Side-chain replacements in a minibinder against a Flavobacteriaceae thioredoxin family protein

The starting design was a helical minibinder of 67 residues, modelled against a thioredoxin family protein from Flavobacteriaceae. All structures and all changes in binding described here came from computation, not experiment.

Target sequence: MTPKIIQTEEEYKEVIENNDSVLIYFGTQSCGVSESMEEKVYGLIEEKFPKIKFFYVNINFSPKITATYNAFSEPTVLVYFSGKEYVRKSRHFGLFELENAIERIYNIFY

Starting binder sequence: MELEKALKDLLELYKIYMELQGEEFDEEKLKKDVEDIQEDAGMNEEEKIELALFLIKVVAKKIERQQ

Here is the predicted structure of the unmutated complex.
Amino acid sequence: MTPKIIQTEEEYKEVIENNDSVLIYFGTQSCGVSESMEEKVYGLIEEKFPKIKFFYVNINFSPKITATYNAFSEPTVLVYFSGKEYVRKSRHFGLFELENAIERIYNIFY
Amino acid sequence: MELEKALKDLLELYKIYMELQGEEFDEEKLKKDVEDIQEDAGMNEEEKIELALFLIKVVAKKIERQQ
């Protein structure tokens, strides 16, 4: 399954304002690893946090978004609840670390 | 606004919500979860208050939908 891709700042703002909870994955499409962090994060959301909407930003194609949200470290994961950023993980984070951070808010929110 | 008051208000509302669900309220778990969110995000005092107020709004909405 392919996540929806955000290309413009206007789309980004619409996404975080029009959905109760959103995860934005900042990465590149030319990952050479078959079990990429993107796939692992998507699987985590699908399995455990299905109310969170998953979106993708390509750092190379959307440099303005990347700069605006300070997401230069690949990968960067931002998670929003009611339009506000509450989770930010960059570069070398564990999937369990991300899961725990999301779960704390998710279980109160929902 | 003081963080201690906001957290106290949150705990009281969450207790009401849990009672409506017919479930036991674990106050220490909620305290720990909120503290862990604050610490993981590196929140300053104003940000901690904002989180608490946000969660109060969330819990109030849950109570409203139950009634």

The binder laid its second and third helices across a helix and neighboring strands of the target. From helix 2, Leu30 rested on the target's Ile108 and Ile37 on its Arg104 and Ile105, while Asp36 and Asp40 formed salt bridges with its Arg104 and Lys89, respectively. The binder's loop residue Met43 and helix 3 residue Leu51 met target Tyr86. Further along helix 3, Phe54 lay against the target's Phe81, Ser82, Tyr86 and Phe109, Leu55 against its Ile108 and Val58 against its Phe109, and Lys62 hydrogen-bonded to the backbone of its Tyr110.

Every replacement was in the binder. Each mutant was made from, and compared with, the best design up to that point, called the current lead.

1. The mutant p.Leu11Ile/p.Asp36Glu was predicted to improve binding and became the current lead. Binder position 11, in helix 1, had no stable contact with the target before or after. Glu36 kept the packing and salt bridge that aspartate had made with target Arg104. Its extra methylene may have eased the reach to the arginine, although the two replacements were not tested separately.

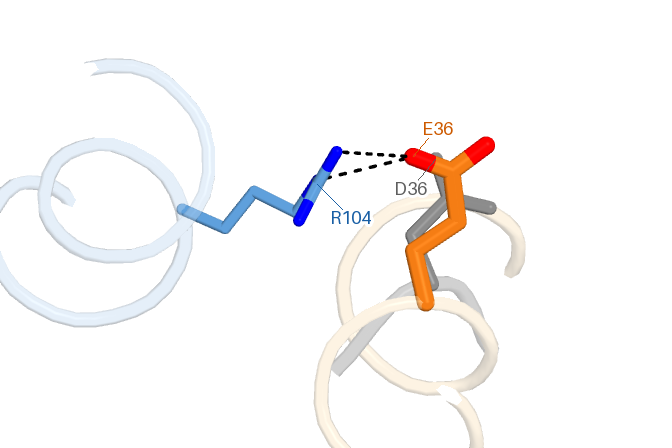
The binder's p.Asp36Glu beside target Arg104, with the old side chain gray, the new one orange and target residues blue. These views use one predicted model apiece and draw its polar contacts as dashes; some don't hold up in repeat predictions, and the text doesn't count them.

2. Predicted affinity fell with p.Tyr14Arg/p.Leu51Phe/p.Lys61Arg, and the current lead was kept. In binder helix 1, Tyr14 had only grazed the target's Asn107 and Ile108, whereas Arg14 donated a hydrogen bond to the Asn107 backbone. Phe51 leaned on target Tyr86 as leucine had, and binder position 61 remained out of steady contact. These contacts did not explain the decline.

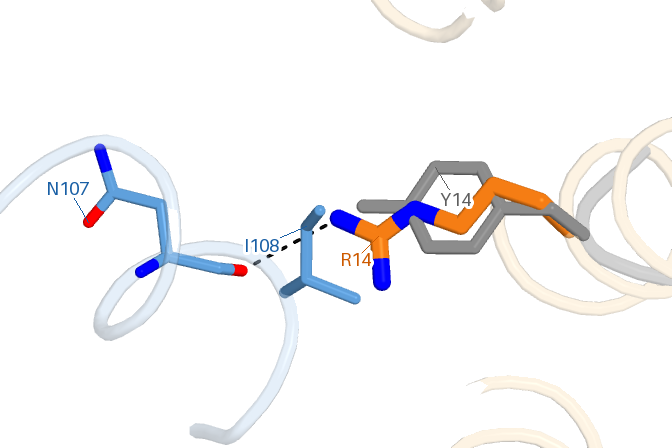
The replacement p.Tyr14Arg near the target's Asn107 and Ile108.

3. The pair p.Leu30Gln/p.Leu51Arg was computed to be strongly unfavorable, and the binder could no longer be placed reliably on the target. The two leucines had covered the target's Ile108 and Tyr86. An amide and a charged group are costly to bury against such surfaces, so either replacement could have weakened the hydrophobic interface.

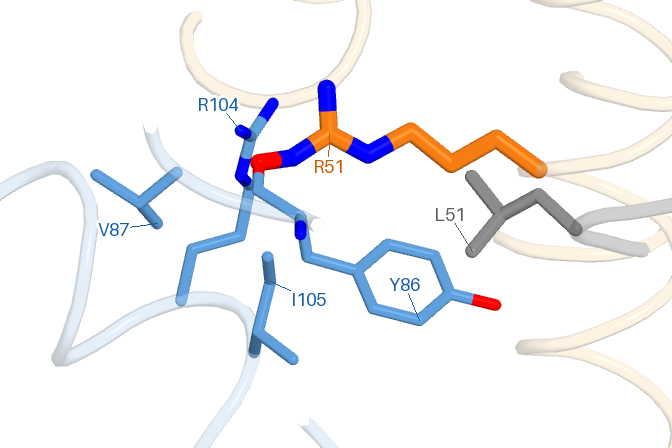
Binder p.Leu51Arg with target Tyr86, Val87, Arg104 and Ile105.

4. With p.Lys15Arg/p.Glu36Met/p.Leu51Phe, predicted affinity was essentially unchanged, and the current lead stood. Binder position 15 made no lasting contact, and Phe51 again met target Tyr86. Met36 still lay along target Arg104 but could not form a salt bridge; the binder's Asp40 formed one instead, perhaps compensating. The binder's Phe54 also lost touch with target Phe81.

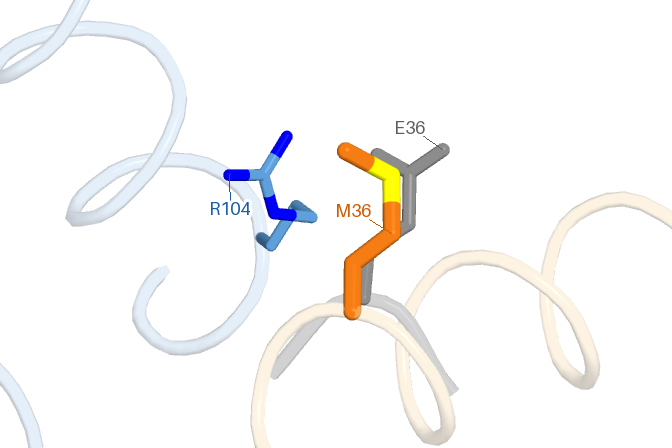
A close view of p.Glu36Met and target Arg104.

5. The mutant p.Leu30Val/p.Ile37Val/p.Lys62Tyr was predicted to impair binding severely and yielded no dependable model of the complex. The valines shortened side chains that had reached the target's Ile108, Arg104 and Ile105. Tyrosine removed the amine of binder Lys62, which in the current lead bonded to the backbone of target Ile108 while its chain lay on Tyr110. Looser packing and the lost hydrogen bond may both have mattered.

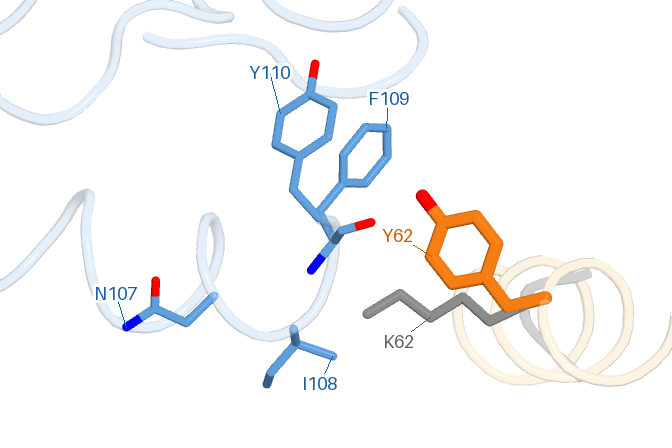
The replacement p.Lys62Tyr, overlaid on the earlier design's pose, with target Asn107 through Tyr110.

6. Predicted affinity fell steeply for p.Leu30Tyr/p.Leu51Met, whose position on the target was uncertain. Methionine preserved the nonpolar character of the binder residue facing target Tyr86, whereas tyrosine brought a rigid ring and a hydroxyl to the spot facing Ile108. Tyr30 was the more drastic change chemically, but its effect was not isolated.

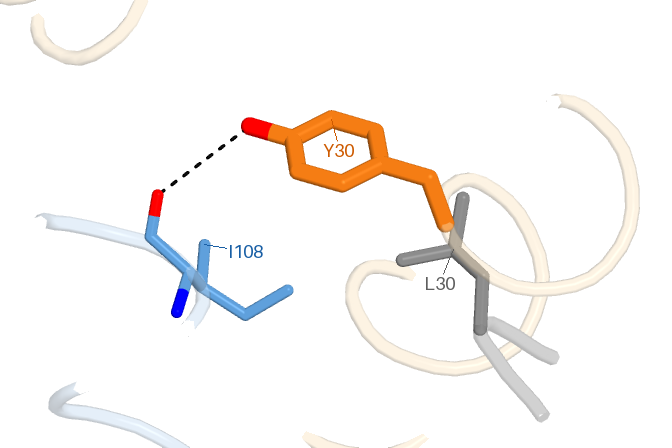
Binder p.Leu30Tyr opposite target Ile108.

7. Combining p.Asp40Asn/p.Lys62Glu was computed to be highly unfavorable, leaving no well-defined binding mode. Asn40 lacked the charge that had paired with target Lys89. Glu62 could not donate a hydrogen bond to the backbone of target Ile108, and its carboxylate would tend to repel the carbonyl oxygens there. Polar anchors were probably lost on both helices.

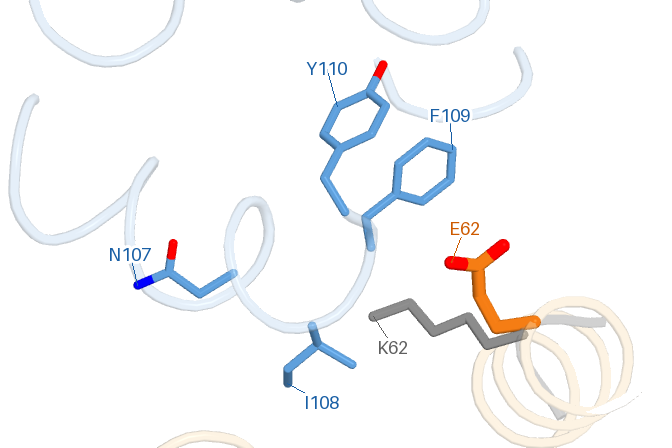
The target's Asn107 through Tyr110 with p.Lys62Glu, superimposed on the earlier design's pose.

8. A large loss of binding was predicted for p.Val34Ile/p.Glu36Pro/p.Ile37Leu/p.Lys62Arg, which could not be docked convincingly. Proline removed the salt bridge to target Arg104 and, lacking a backbone amide hydrogen, may have distorted binder helix 2. The other replacements were conservative, although they reshaped side chains that had lain by the target's Ile108, Arg104, Ile105 and Tyr110.

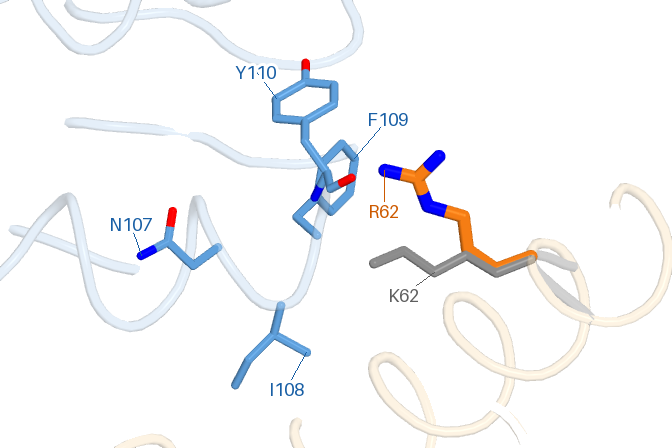
Binder p.Lys62Arg, set onto the earlier design's pose, beside target Asn107 through Tyr110.

9. The mutant p.Leu30Ile/p.Glu36Phe/p.Ala41Val/p.Phe54Trp was predicted to impair binding greatly, and its orientation was unresolved. Binder Phe54 had fitted among the target's Phe81, Ser82, Tyr86 and Phe109, where a larger indole may not have had room. Phe36 gave up the charge facing target Arg104, while Ile30 and Val41 introduced β-branching, which suits helices less well, near target Ile108 and Tyr86.

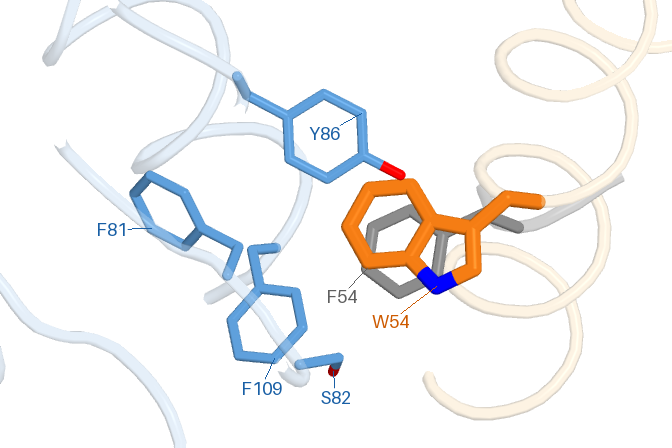
The replacement p.Phe54Trp among target Phe81, Ser82, Tyr86 and Phe109.

10. For p.Asp33Glu/p.Val34Arg/p.Val58Ala, predicted affinity dropped sharply and no credible complex emerged. Binder Asp33 and Val34 had only brushed the target's Arg104 and Ile108, respectively, while Val58 had sat against its Phe109. Alanine probably left a gap beside that ring, and Arg34 would have put a charge next to a nonpolar surface.

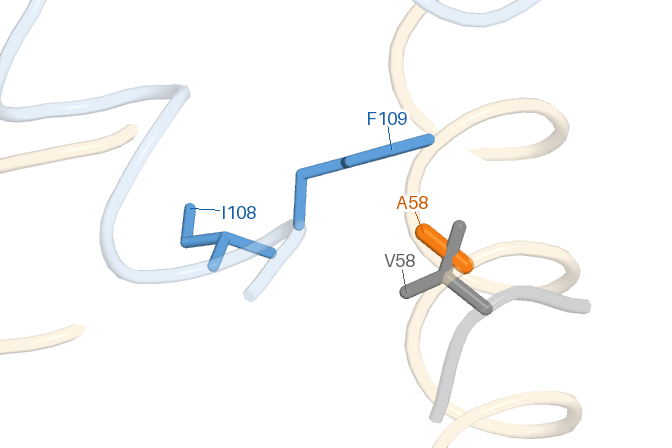
Binder p.Val58Ala next to target Ile108 and Phe109.

11. The replacements p.Leu30Trp/p.Asp40Arg were computed to be very unfavorable, with no trustworthy placement of the binder. Reversing the charge at binder position 40 removed the salt bridge to target Lys89 and would be expected to repel both that lysine and the nearby Arg104. Tryptophan may also have crowded target Ile108, where leucine had fitted.

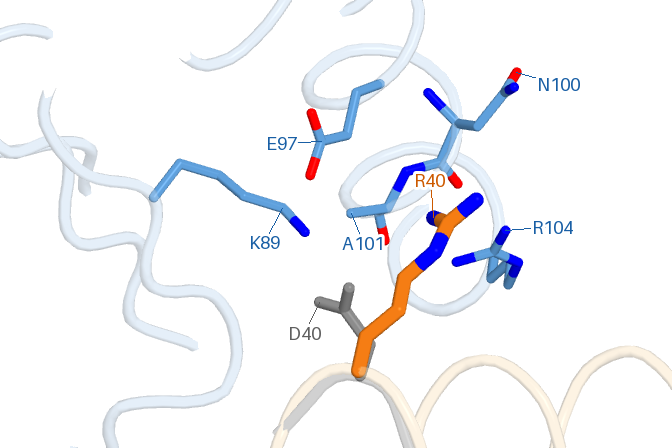
An overlay of p.Asp40Arg on the earlier design's pose, with target Lys89, Glu97, Asn100, Ala101 and Arg104.

12. Binding was predicted to be much impaired by p.Tyr14Leu/p.Glu36Gln, and the modelled arrangement was unreliable. Gln36 could not form the salt bridge to target Arg104, but uncharged methionine had been tolerated there in mutant 4. Binder Tyr14 had made only glancing contact with target Asn107 and Ile108. The earlier contacts did not account for so large a loss.

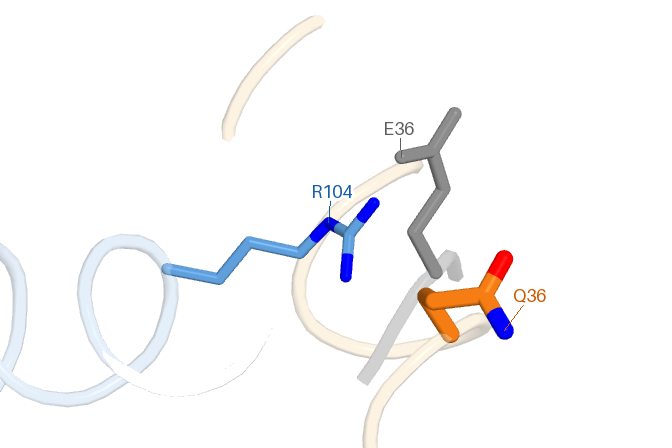
The replacement p.Glu36Gln facing target Arg104.

13. The mutant p.Tyr14Phe/p.Asp40Asn/p.Phe54Met/p.Lys62Arg showed a large fall in predicted affinity and had no clear seat on the target. Besides losing a peripheral hydroxyl at position 14, the binder gave up the charge paired with target Lys89 and the ring that lay among Phe81, Tyr86 and Phe109. Arg62 stayed positive but offered a differently shaped donor to the target backbone. Any of these could have contributed.

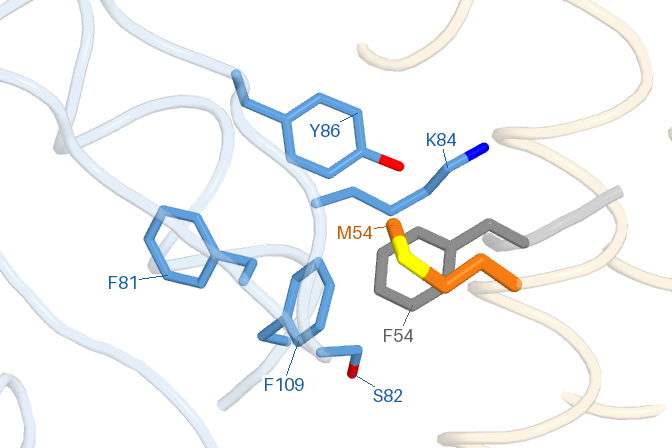
Binder p.Phe54Met with the target's Phe81, Ser82, Lys84, Tyr86 and Phe109.

14. The mutant p.Tyr14Arg/p.Glu36Met/p.Gln38Met/p.Lys57Glu was computed to be favorable and became the current lead. Arg14 again hydrogen-bonded to the backbone of target Asn107, and Met36 kept the packing against target Arg104 without the salt bridge. Binder positions 38 and 57 had no steady contact before or after. The new hydrogen bond may have helped, but it had also formed in the unfavorable mutant 2, so the gain could not be assigned to it alone.

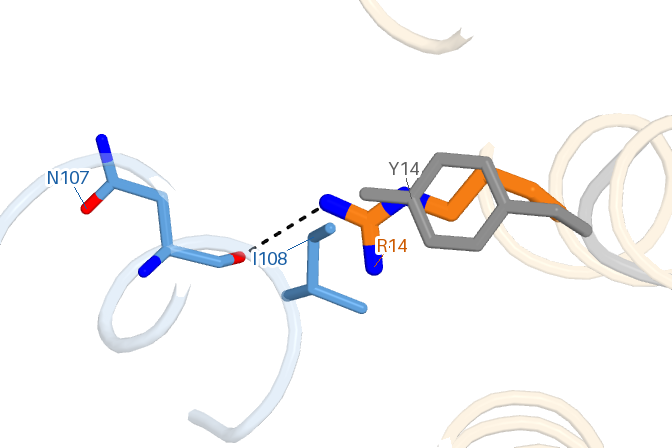
The target's Asn107 and Ile108 beside p.Tyr14Arg.

15. With p.Asp40Asn/p.Phe54Leu/p.Leu55Phe/p.Lys62Glu, predicted affinity fell heavily and the binding mode became indeterminate. Neutralizing binder Asp40 would have relieved its closeness to the like-charged target Glu97, but at the cost of the Lys89 salt bridge. Glu62 could not maintain the hydrogen bonds to the target backbone at Ile108 and Tyr110. Exchanging the binder's phenylalanine and leucine probably also spoiled the fit against target Tyr86, Ile108 and Phe109.

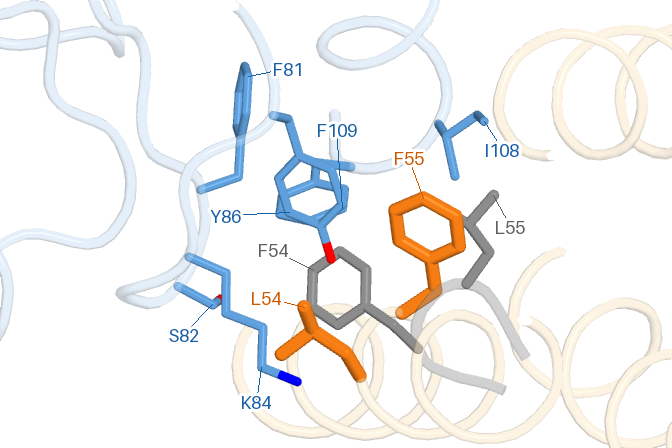
The replacements p.Phe54Leu/p.Leu55Phe with target Phe81, Ser82, Lys84, Tyr86, Ile108 and Phe109.

16. Introducing p.Val34Trp/p.Met36Trp/p.Met43Tyr was predicted to impair binding badly, and no consistent complex was obtained. In the current lead, binder Met36 lay on target Arg104, while Val34 and Met43 only skimmed target Ile108 and Tyr86. Light contact need not mean spare room, and the bulky rings may have obstructed the interface or the binder's own packing.

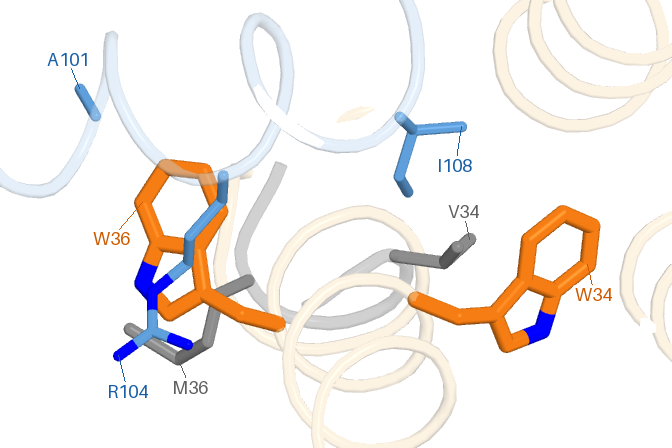
Binder p.Met36Trp/p.Val34Trp near target Ala101, Arg104 and Ile108.

17. Predicted affinity rose with p.Met36Glu/p.Ala41Met/p.Leu53Ile, which became the current lead. Glu36 restored the salt bridge with target Arg104. Where Ala41 had made no steady contact, methionine stretched along the target strand from Glu85 through Arg88, a shape its flexible chain could readily follow. Binder Met43 settled against target Tyr86, Asp40 no longer lay close to target Glu97, and position 53 stayed off the interface. The added strand contact was a plausible source of the gain, though it was not tested alone.

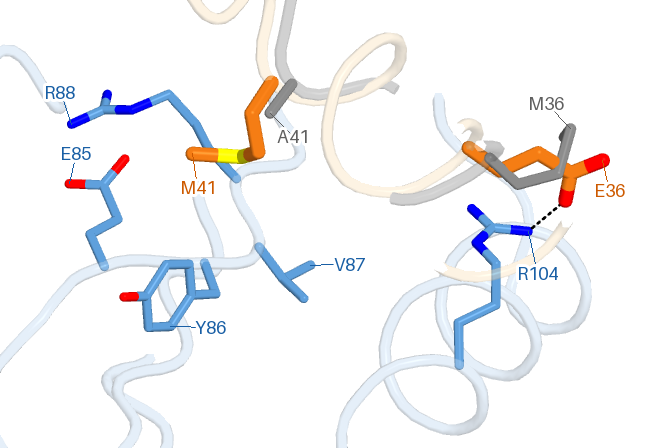
The replacements p.Ala41Met/p.Met36Glu with target Glu85 through Arg88 and Arg104.

18. The pair p.Phe54Ile/p.Leu55Val was computed to be strongly unfavorable and was not carried forward. Ile54 kept target Phe109 and reached Lys84 but lost Phe81, Ser82 and Tyr86, while Val55 touched both Ile108 and Phe109. Binder helix 2 appeared to shift: Val34 and Ile37 met target Ile108, Asp40 traded target Lys89 for Arg104, and Met41 lost target Glu85 and Val87. The smaller side chains seem to have let the binder slide toward the target helix at the expense of its strand contacts.

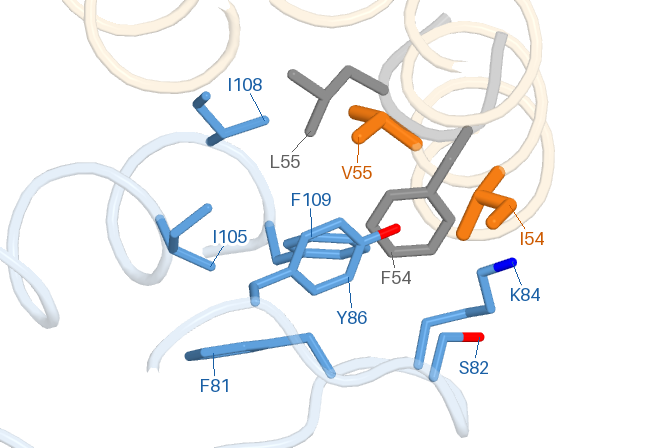
Binder p.Phe54Ile/p.Leu55Val among target Phe81, Ser82, Lys84, Tyr86, Ile105, Ile108 and Phe109.

The best design was mutant 17, predicted to bind far better than the starting design and with a confidently modelled interface. Relative to the start, it carried p.Leu11Ile/p.Tyr14Arg/p.Asp36Glu/p.Gln38Met/p.Ala41Met/p.Leu53Ile/p.Lys57Glu.

Final binder sequence: MELEKALKDLIELRKIYMELQGEEFDEEKLKKDVEEIMEDMGMNEEEKIELAIFLIEVVAKKIERQQ

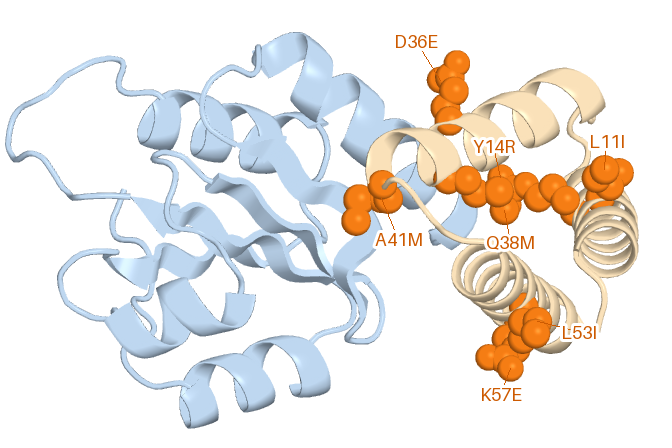
The whole final complex, with the target pale blue, the binder pale orange and side chains that differ from the start as orange spheres.

Against this target, the predictions favored a closely fitted hydrophobic center. On the binder, this meant Phe54 among the target's Phe81, Tyr86 and Phe109, Leu30 and Leu55 on its Ile108, Ile37 on its Arg104 and Ile105, and Val58 on its Phe109. Binder Met43 and Leu51 covered target Tyr86, and flexible Met41 extended the interface along that strand.

Around this center, they favored an acid at binder position 40 for target Lys89, and glutamate at 36 for target Arg104, although methionine also served there. Hydrogen-bond donors suited the backbone at the end of the target helix: binder Lys62 for Ile108 and Tyr110 and, less certainly, Arg14 for Asn107.

The predictions went against mutants that replaced binder Leu30, Asp40, Phe54 or Lys62, even conservatively, and against those that shrank the central side chains, put charge on nonpolar surfaces, or placed proline or large rings in helix 2. Because replacements were always made in combination, these preferences remain inferences about the individual positions.